# Changing a minibinder against a Rhizobacter polyketide cyclase

The binder covers a surface where helices, strands and loops meet on a polyketide cyclase from an unclassified Rhizobacter. The patch mixes hydrophobic and charged side chains. All structures and binding effects here are computed, not measured.

Target sequence: MLQDVRIVTTSIAVPWQVVYEFARQPSLLPQWASGLAAGIVEEDGRWFGDSPMGRVQIEMAPDNPYGVLDHDVTLPDGTVFSNPMRAVANGDGCELSFTVFRADGVDSAQFEKDCAHVAGDLQALKRLMESRAHR

Starting binder, 78 residues: QKDAKDAKAALKAVKNGEKMTLEEALALFEEMKEWYKAPGGSGSAASFFIMFRVFLKRHVPSPADLQEVQRKIREFLQ

Every change is in the binder. Each variant is compared with the template, the best design so far.

## p.Ser44Ala

Loop residue Ser44 grazes target Ser34, His117 and Asp121. How does p.Ser44Ala affect complex formation?

Prediction: It is essentially unaffected, and the template stays. Alanine rests against target Ala33, and the lost hydroxyl apparently contributed little.

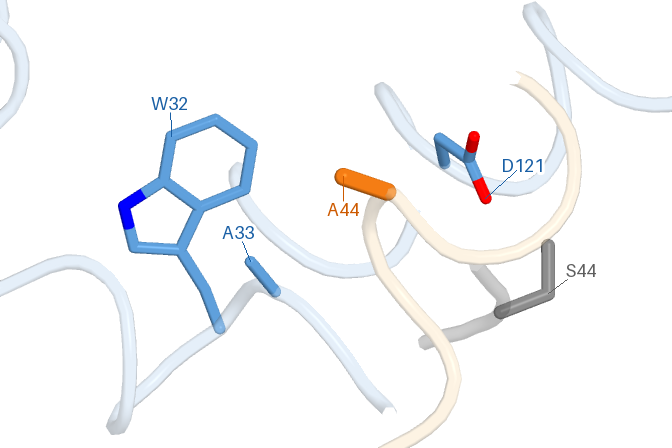
p.Ser44Ala near target Trp32, Ala33 and Asp121, with the old binder laid onto the new pose (old side chain gray, new orange, target blue). Here and below, any dashes link polar atoms that lie close in one sampled model; the text follows the consensus of the predictions, so the two can differ.

## p.Met32Pro

Met32, in helix 2, leans on target Pro52. Does p.Met32Pro make a better binder?

Prediction: No, a worse one, with no reliable pose. Proline lacks a backbone NH and probably disrupts the helix.

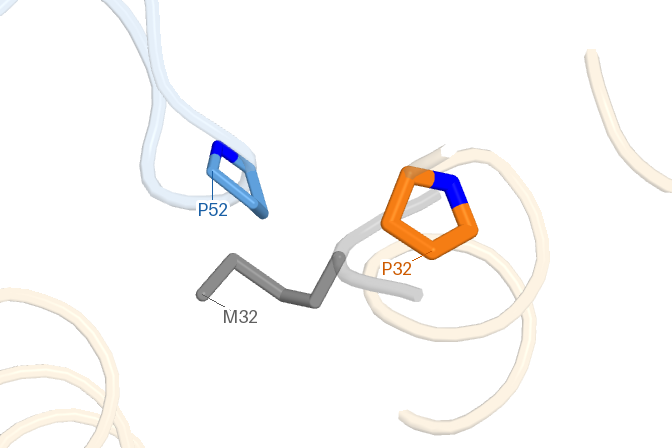
p.Met32Pro beside target Pro52.

## p.Ser47Arg

Ser47, in helix 3, only brushes target Asp121. Is p.Ser47Arg tolerated without loss of affinity?

Prediction: Yes, and affinity even improves greatly. This becomes the template. Arginine forms a salt bridge with target Asp114, hydrogen-bonds to Asn83 and lies against Phe98, His117 and Val118, while binder Arg53 loses its own bridge to Asp114. The long, charged side chain seems to fill space that serine cannot reach.

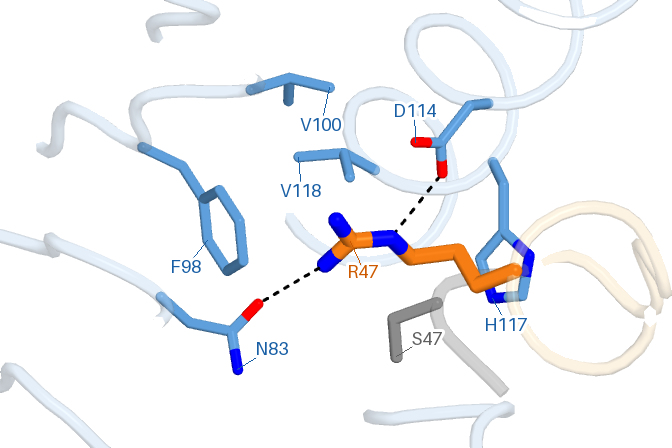
p.Ser47Arg among target Asn83, Phe98, Val100, Asp114, His117 and Val118.

## p.Gly41Asn/p.Phe52Lys

Loop residue Gly41 has no steady partner, while Phe52 in helix 3 contacts target Met53. Tighter or looser binding after p.Gly41Asn/p.Phe52Lys?

Prediction: Much looser, with no dependable pose. A charge at a hydrophobic contact is a plausible cause, though losing a flexible glycine may also matter.

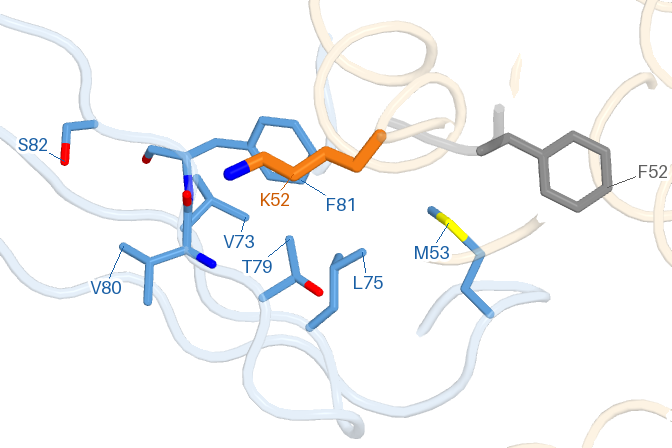
p.Phe52Lys, laid onto the earlier pose, near target Met53, Leu75 and Phe81.

## p.Leu11Tyr/p.Arg58Met

Leu11 in helix 1 touches target Met53. Arg58 in helix 3 forms a salt bridge with target Asp77 and a hydrogen bond with Thr79. How does p.Leu11Tyr/p.Arg58Met affect complex formation?

Prediction: It is strongly disfavoured, and the pose is uncertain. Tyrosine may crowd target Met53, and methionine cannot reproduce arginine's polar bonds. Either could be responsible.

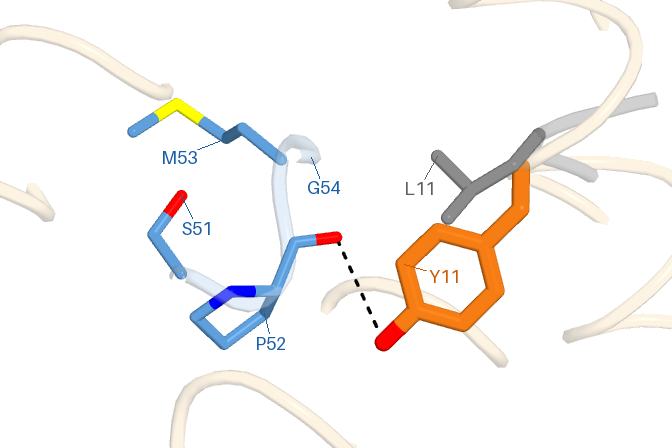
p.Leu11Tyr beside target Ser51, Pro52, Met53 and Gly54.

## p.Ala46Tyr/p.Arg53Gln

In helix 3, Ala46 touches target Lys113 and Arg53 hydrogen-bonds to target Gln110. Does p.Ala46Tyr/p.Arg53Gln make a better binder?

Prediction: Yes, it does, and both changes are carried forward. Tyrosine spreads over target Gln110, Lys113, Asp114 and His117, while glutamine keeps the bond to Gln110. Broader coverage of this target helix may explain the gain, but neither change is tested alone.

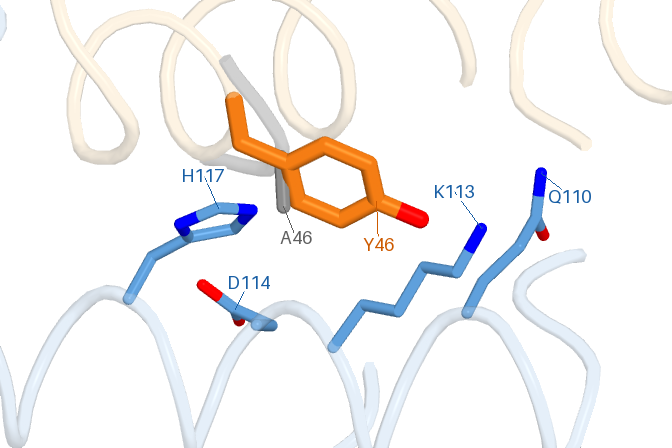
p.Ala46Tyr with target Gln110, Lys113, Asp114 and His117.

## p.Phe52Lys/p.Val54Ile/p.Arg74Met

Phe52 and Val54 in helix 3 contact target Met53 and Phe81, respectively. Arg74 in helix 4 skims target Asp107 and Gln110. Is p.Phe52Lys/p.Val54Ile/p.Arg74Met tolerated without loss of affinity?

Prediction: No, much affinity is lost, and no trustworthy pose emerges. Lys52 now appears in two poor variants, making it the leading suspect without clearing the other changes.

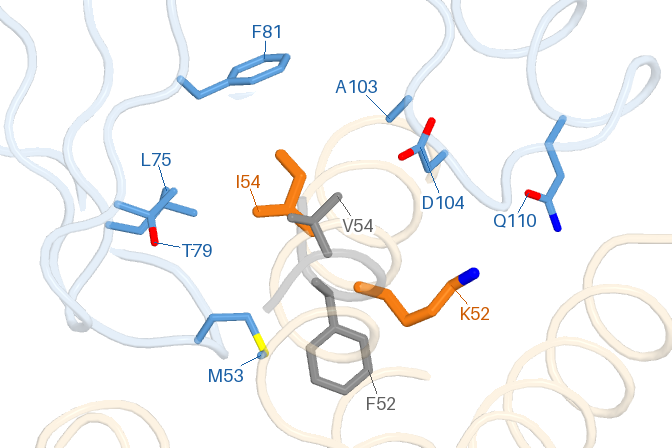
p.Val54Ile and p.Phe52Lys near target Met53, Leu75, Thr79 and Phe81.

## p.Phe52Glu

The ring of Phe52 sits against target Met53. Tighter or looser binding after p.Phe52Glu?

Prediction: Much looser, and the binder cannot be placed with confidence. This change acts alone. Together with the lysine variants, it suggests that the position needs a hydrophobic side chain and accepts neither charge.

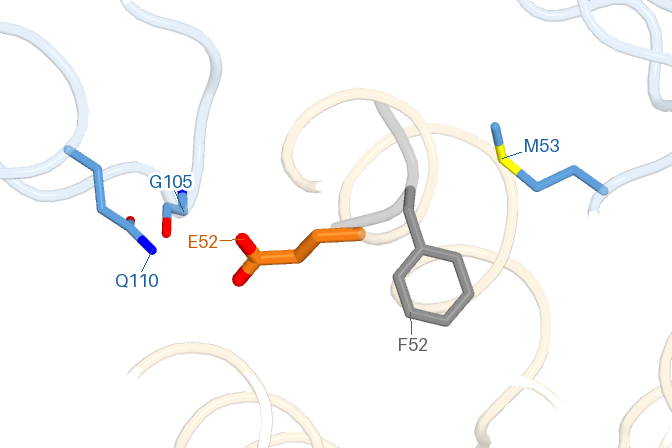
p.Phe52Glu, laid onto the earlier pose, with target Met53, Gly105 and Gln110.

## p.Ser44Ala on the current template

Loop residue Ser44 now hydrogen-bonds to target Ser34 through both backbone and side chain. How does p.Ser44Ala affect complex formation here?

Prediction: It is about the same, so the template stays. Alanine keeps the backbone bond and still touches target Ser34, suggesting that the hydroxyl is dispensable.

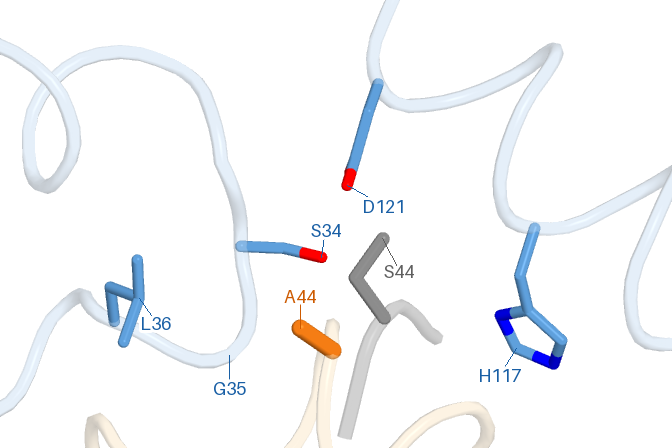
p.Ser44Ala near target Ser34, Gly35, Leu36, His117 and Asp121.

## p.Met32Trp

Met32 in helix 2 now reaches both Pro52 and Met53 of the target. Does p.Met32Trp make a better binder?

Prediction: No, a worse one. Tryptophan touches target Pro52 but loses Met53. Its rigid rings may be too bulky to settle against this loop.

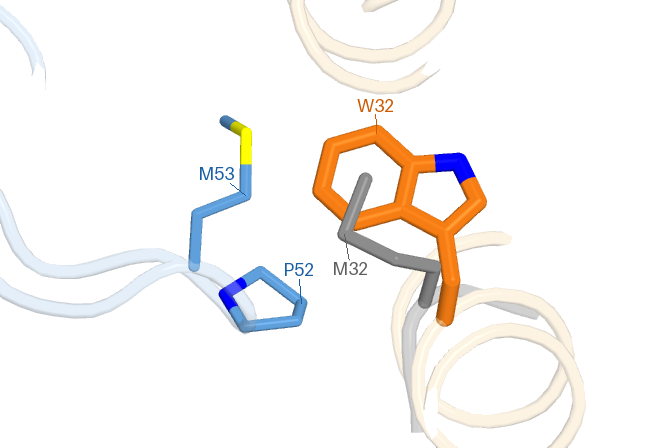
p.Met32Trp beside target Pro52 and Met53.

## p.Gln53Asp/p.His59Arg

In helix 3, Gln53 hydrogen-bonds to target Gln110 and His59 to target Asp77. Is p.Gln53Asp/p.His59Arg tolerated without loss of affinity?

Prediction: No, affinity falls sharply. Aspartate finds no steady partner, and arginine scarcely meets target Asp77 despite its opposite charge. Losing both hydrogen bonds probably contributes, in unknown shares.

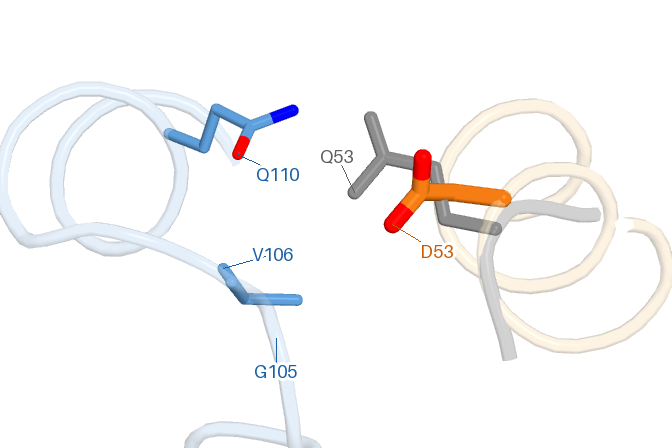
p.Gln53Asp near target Gly105, Val106 and Gln110.

## p.Ser44Arg

Loop residue Ser44 rests on target Ser34 and hydrogen-bonds to it. Tighter or looser binding after p.Ser44Arg?

Prediction: Neither, really, and the template stays. Arginine keeps a backbone-to-backbone bond with target Ser34. As with alanine, the side chain seems to matter little.

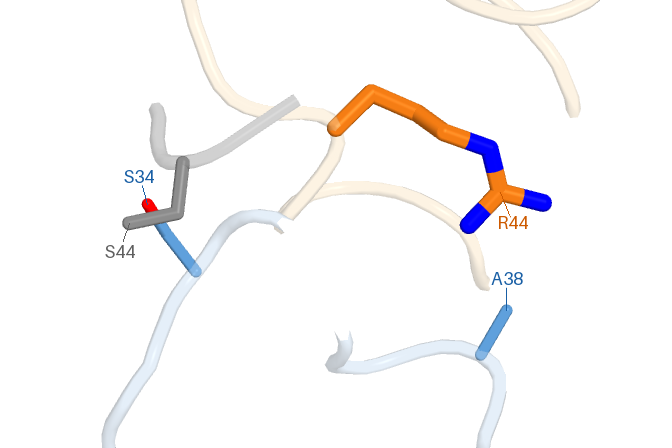
p.Ser44Arg near target Ser34 and Ala38, with the old binder laid onto the new pose.

## p.Met32Thr/p.Pro39Gly/p.Arg58Lys

Met32 in helix 2 touches target Pro52 and Met53, and loop residue Pro39 has no steady partner. Arg58 in helix 3 bonds to target Asp77 and Thr79. How does p.Met32Thr/p.Pro39Gly/p.Arg58Lys affect complex formation?

Prediction: It is favoured, and all three changes join the template. Threonine keeps target Pro52, glycine grazes Ala38, and lysine keeps the bond to Thr79 but not the salt bridge to Asp77.

These contacts do not explain the gain. Nearby, binder Trp35 adds contacts with target Ala37 and Ser51, and binder Tyr36 bonds to the backbone of target Gly35. A more flexible loop might allow this, but no single change can be credited.

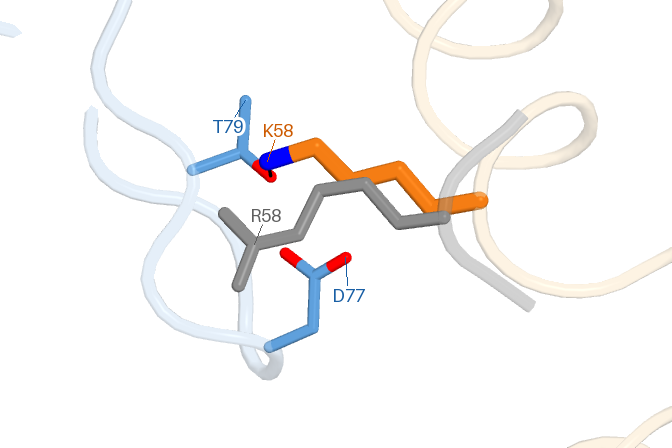
p.Arg58Lys with target Asp77 and Thr79.

## p.Gln67Glu/p.Arg74Lys/p.Gln78Ala

In helix 4, Gln67 has no steady partner, while Arg74 forms a salt bridge with target Asp107 and a hydrogen bond with Gln110. Terminal Gln78 brushes target Lys113. Does p.Gln67Glu/p.Arg74Lys/p.Gln78Ala make a better binder?

Prediction: No, it is about the same, and the template stays. Lysine preserves the salt bridge and touches target Gln110. The other new residues make no lasting contact, so probably little is at stake there.

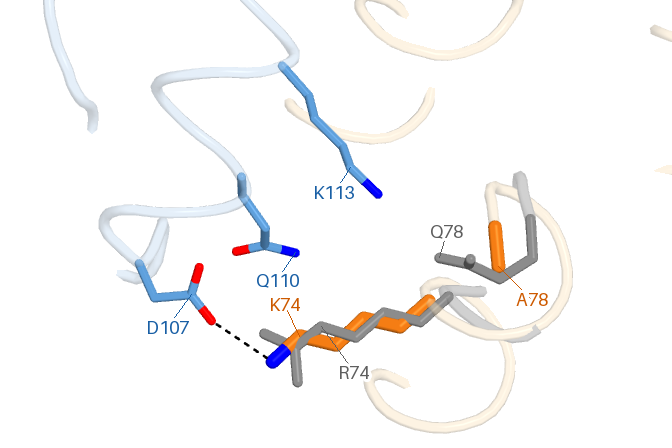
p.Arg74Lys and p.Gln78Ala with target Asp107, Gln110 and Lys113.

## p.Lys19Pro/p.Lys37Glu/p.Gln78Ala

Lys19 in a loop and Lys37 in helix 2 have no steady target contact, and Gln78 just reaches target Lys113. Is p.Lys19Pro/p.Lys37Glu/p.Gln78Ala tolerated without loss of affinity?

Prediction: Yes, with affinity essentially unchanged, so the template stays. None of the replacements engages the target, which likely explains why even a charge reversal is accepted.

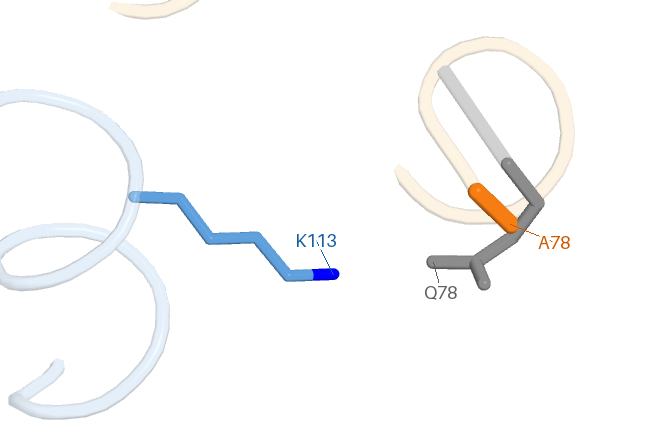
p.Gln78Ala near target Lys113.

## p.Ser44Arg/p.Phe48His/p.Phe55His

Loop residue Ser44 bonds to target Ser34 and His117. In helix 3, Phe48 contacts target Gly35, Ser51 and Met53, while Phe55 contacts target Met53, Leu75 and Asp77. Tighter or looser binding after p.Ser44Arg/p.Phe48His/p.Phe55His?

Prediction: Much looser, without a credible pose. Arg44 alone is neutral on an earlier template, so suspicion falls on the histidines. Their smaller, polar rings probably suit these largely hydrophobic contacts poorly.

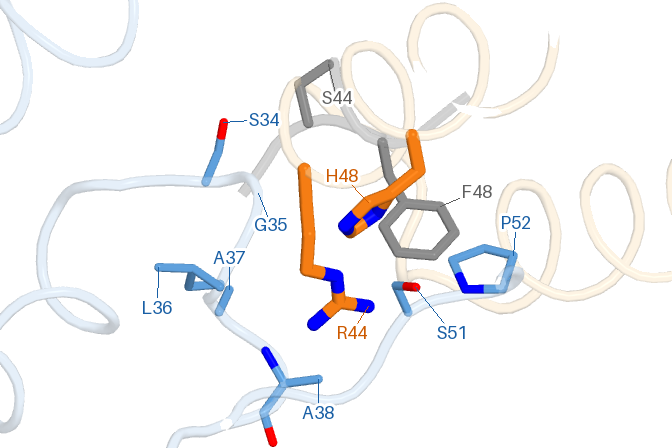
p.Ser44Arg and p.Phe48His near target Ser34, Gly35, Leu36, Ser51 and Pro52.

## What this target wants

The best design carries p.Met32Thr/p.Pro39Gly/p.Ala46Tyr/p.Ser47Arg/p.Arg53Gln/p.Arg58Lys. It is predicted to bind far better than the starting binder, with a confidently modelled interface.

Final sequence: QKDAKDAKAALKAVKNGEKMTLEEALALFEETKEWYKAGGGSGSAYRFFIMFQVFLKKHVPSPADLQEVQRKIREFLQ

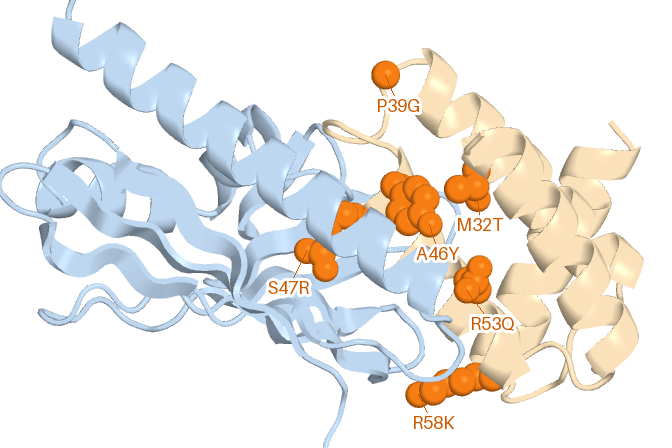
The final complex, with the target pale blue, the binder pale orange and side chains that differ from the start as orange spheres.

The predictions favour an interface carried mainly by binder helix 3. Arg47, reaching target Asp114 and Asn83, gives the clearest single gain. Phenylalanines at binder positions 48, 52 and 55 gather around target Met53, with the firmest evidence for Phe52, while binder Met51 and Val54 cover target Phe81.

Around these, the favoured design lays Tyr46 along the target helix and keeps hydrogen-bonding side chains at binder positions 53, 58 and 59, facing target Gln110, Thr79 and Asp77. That evidence comes from combined changes. Binder position 44 accepts small or large residues, and changes at 19, 37, 67 and 78 appear neutral, as does lysine at 74.

The predictions argue against a charge at binder position 52, proline or tryptophan at 32, and replacing both Phe48 and Phe55 with histidine.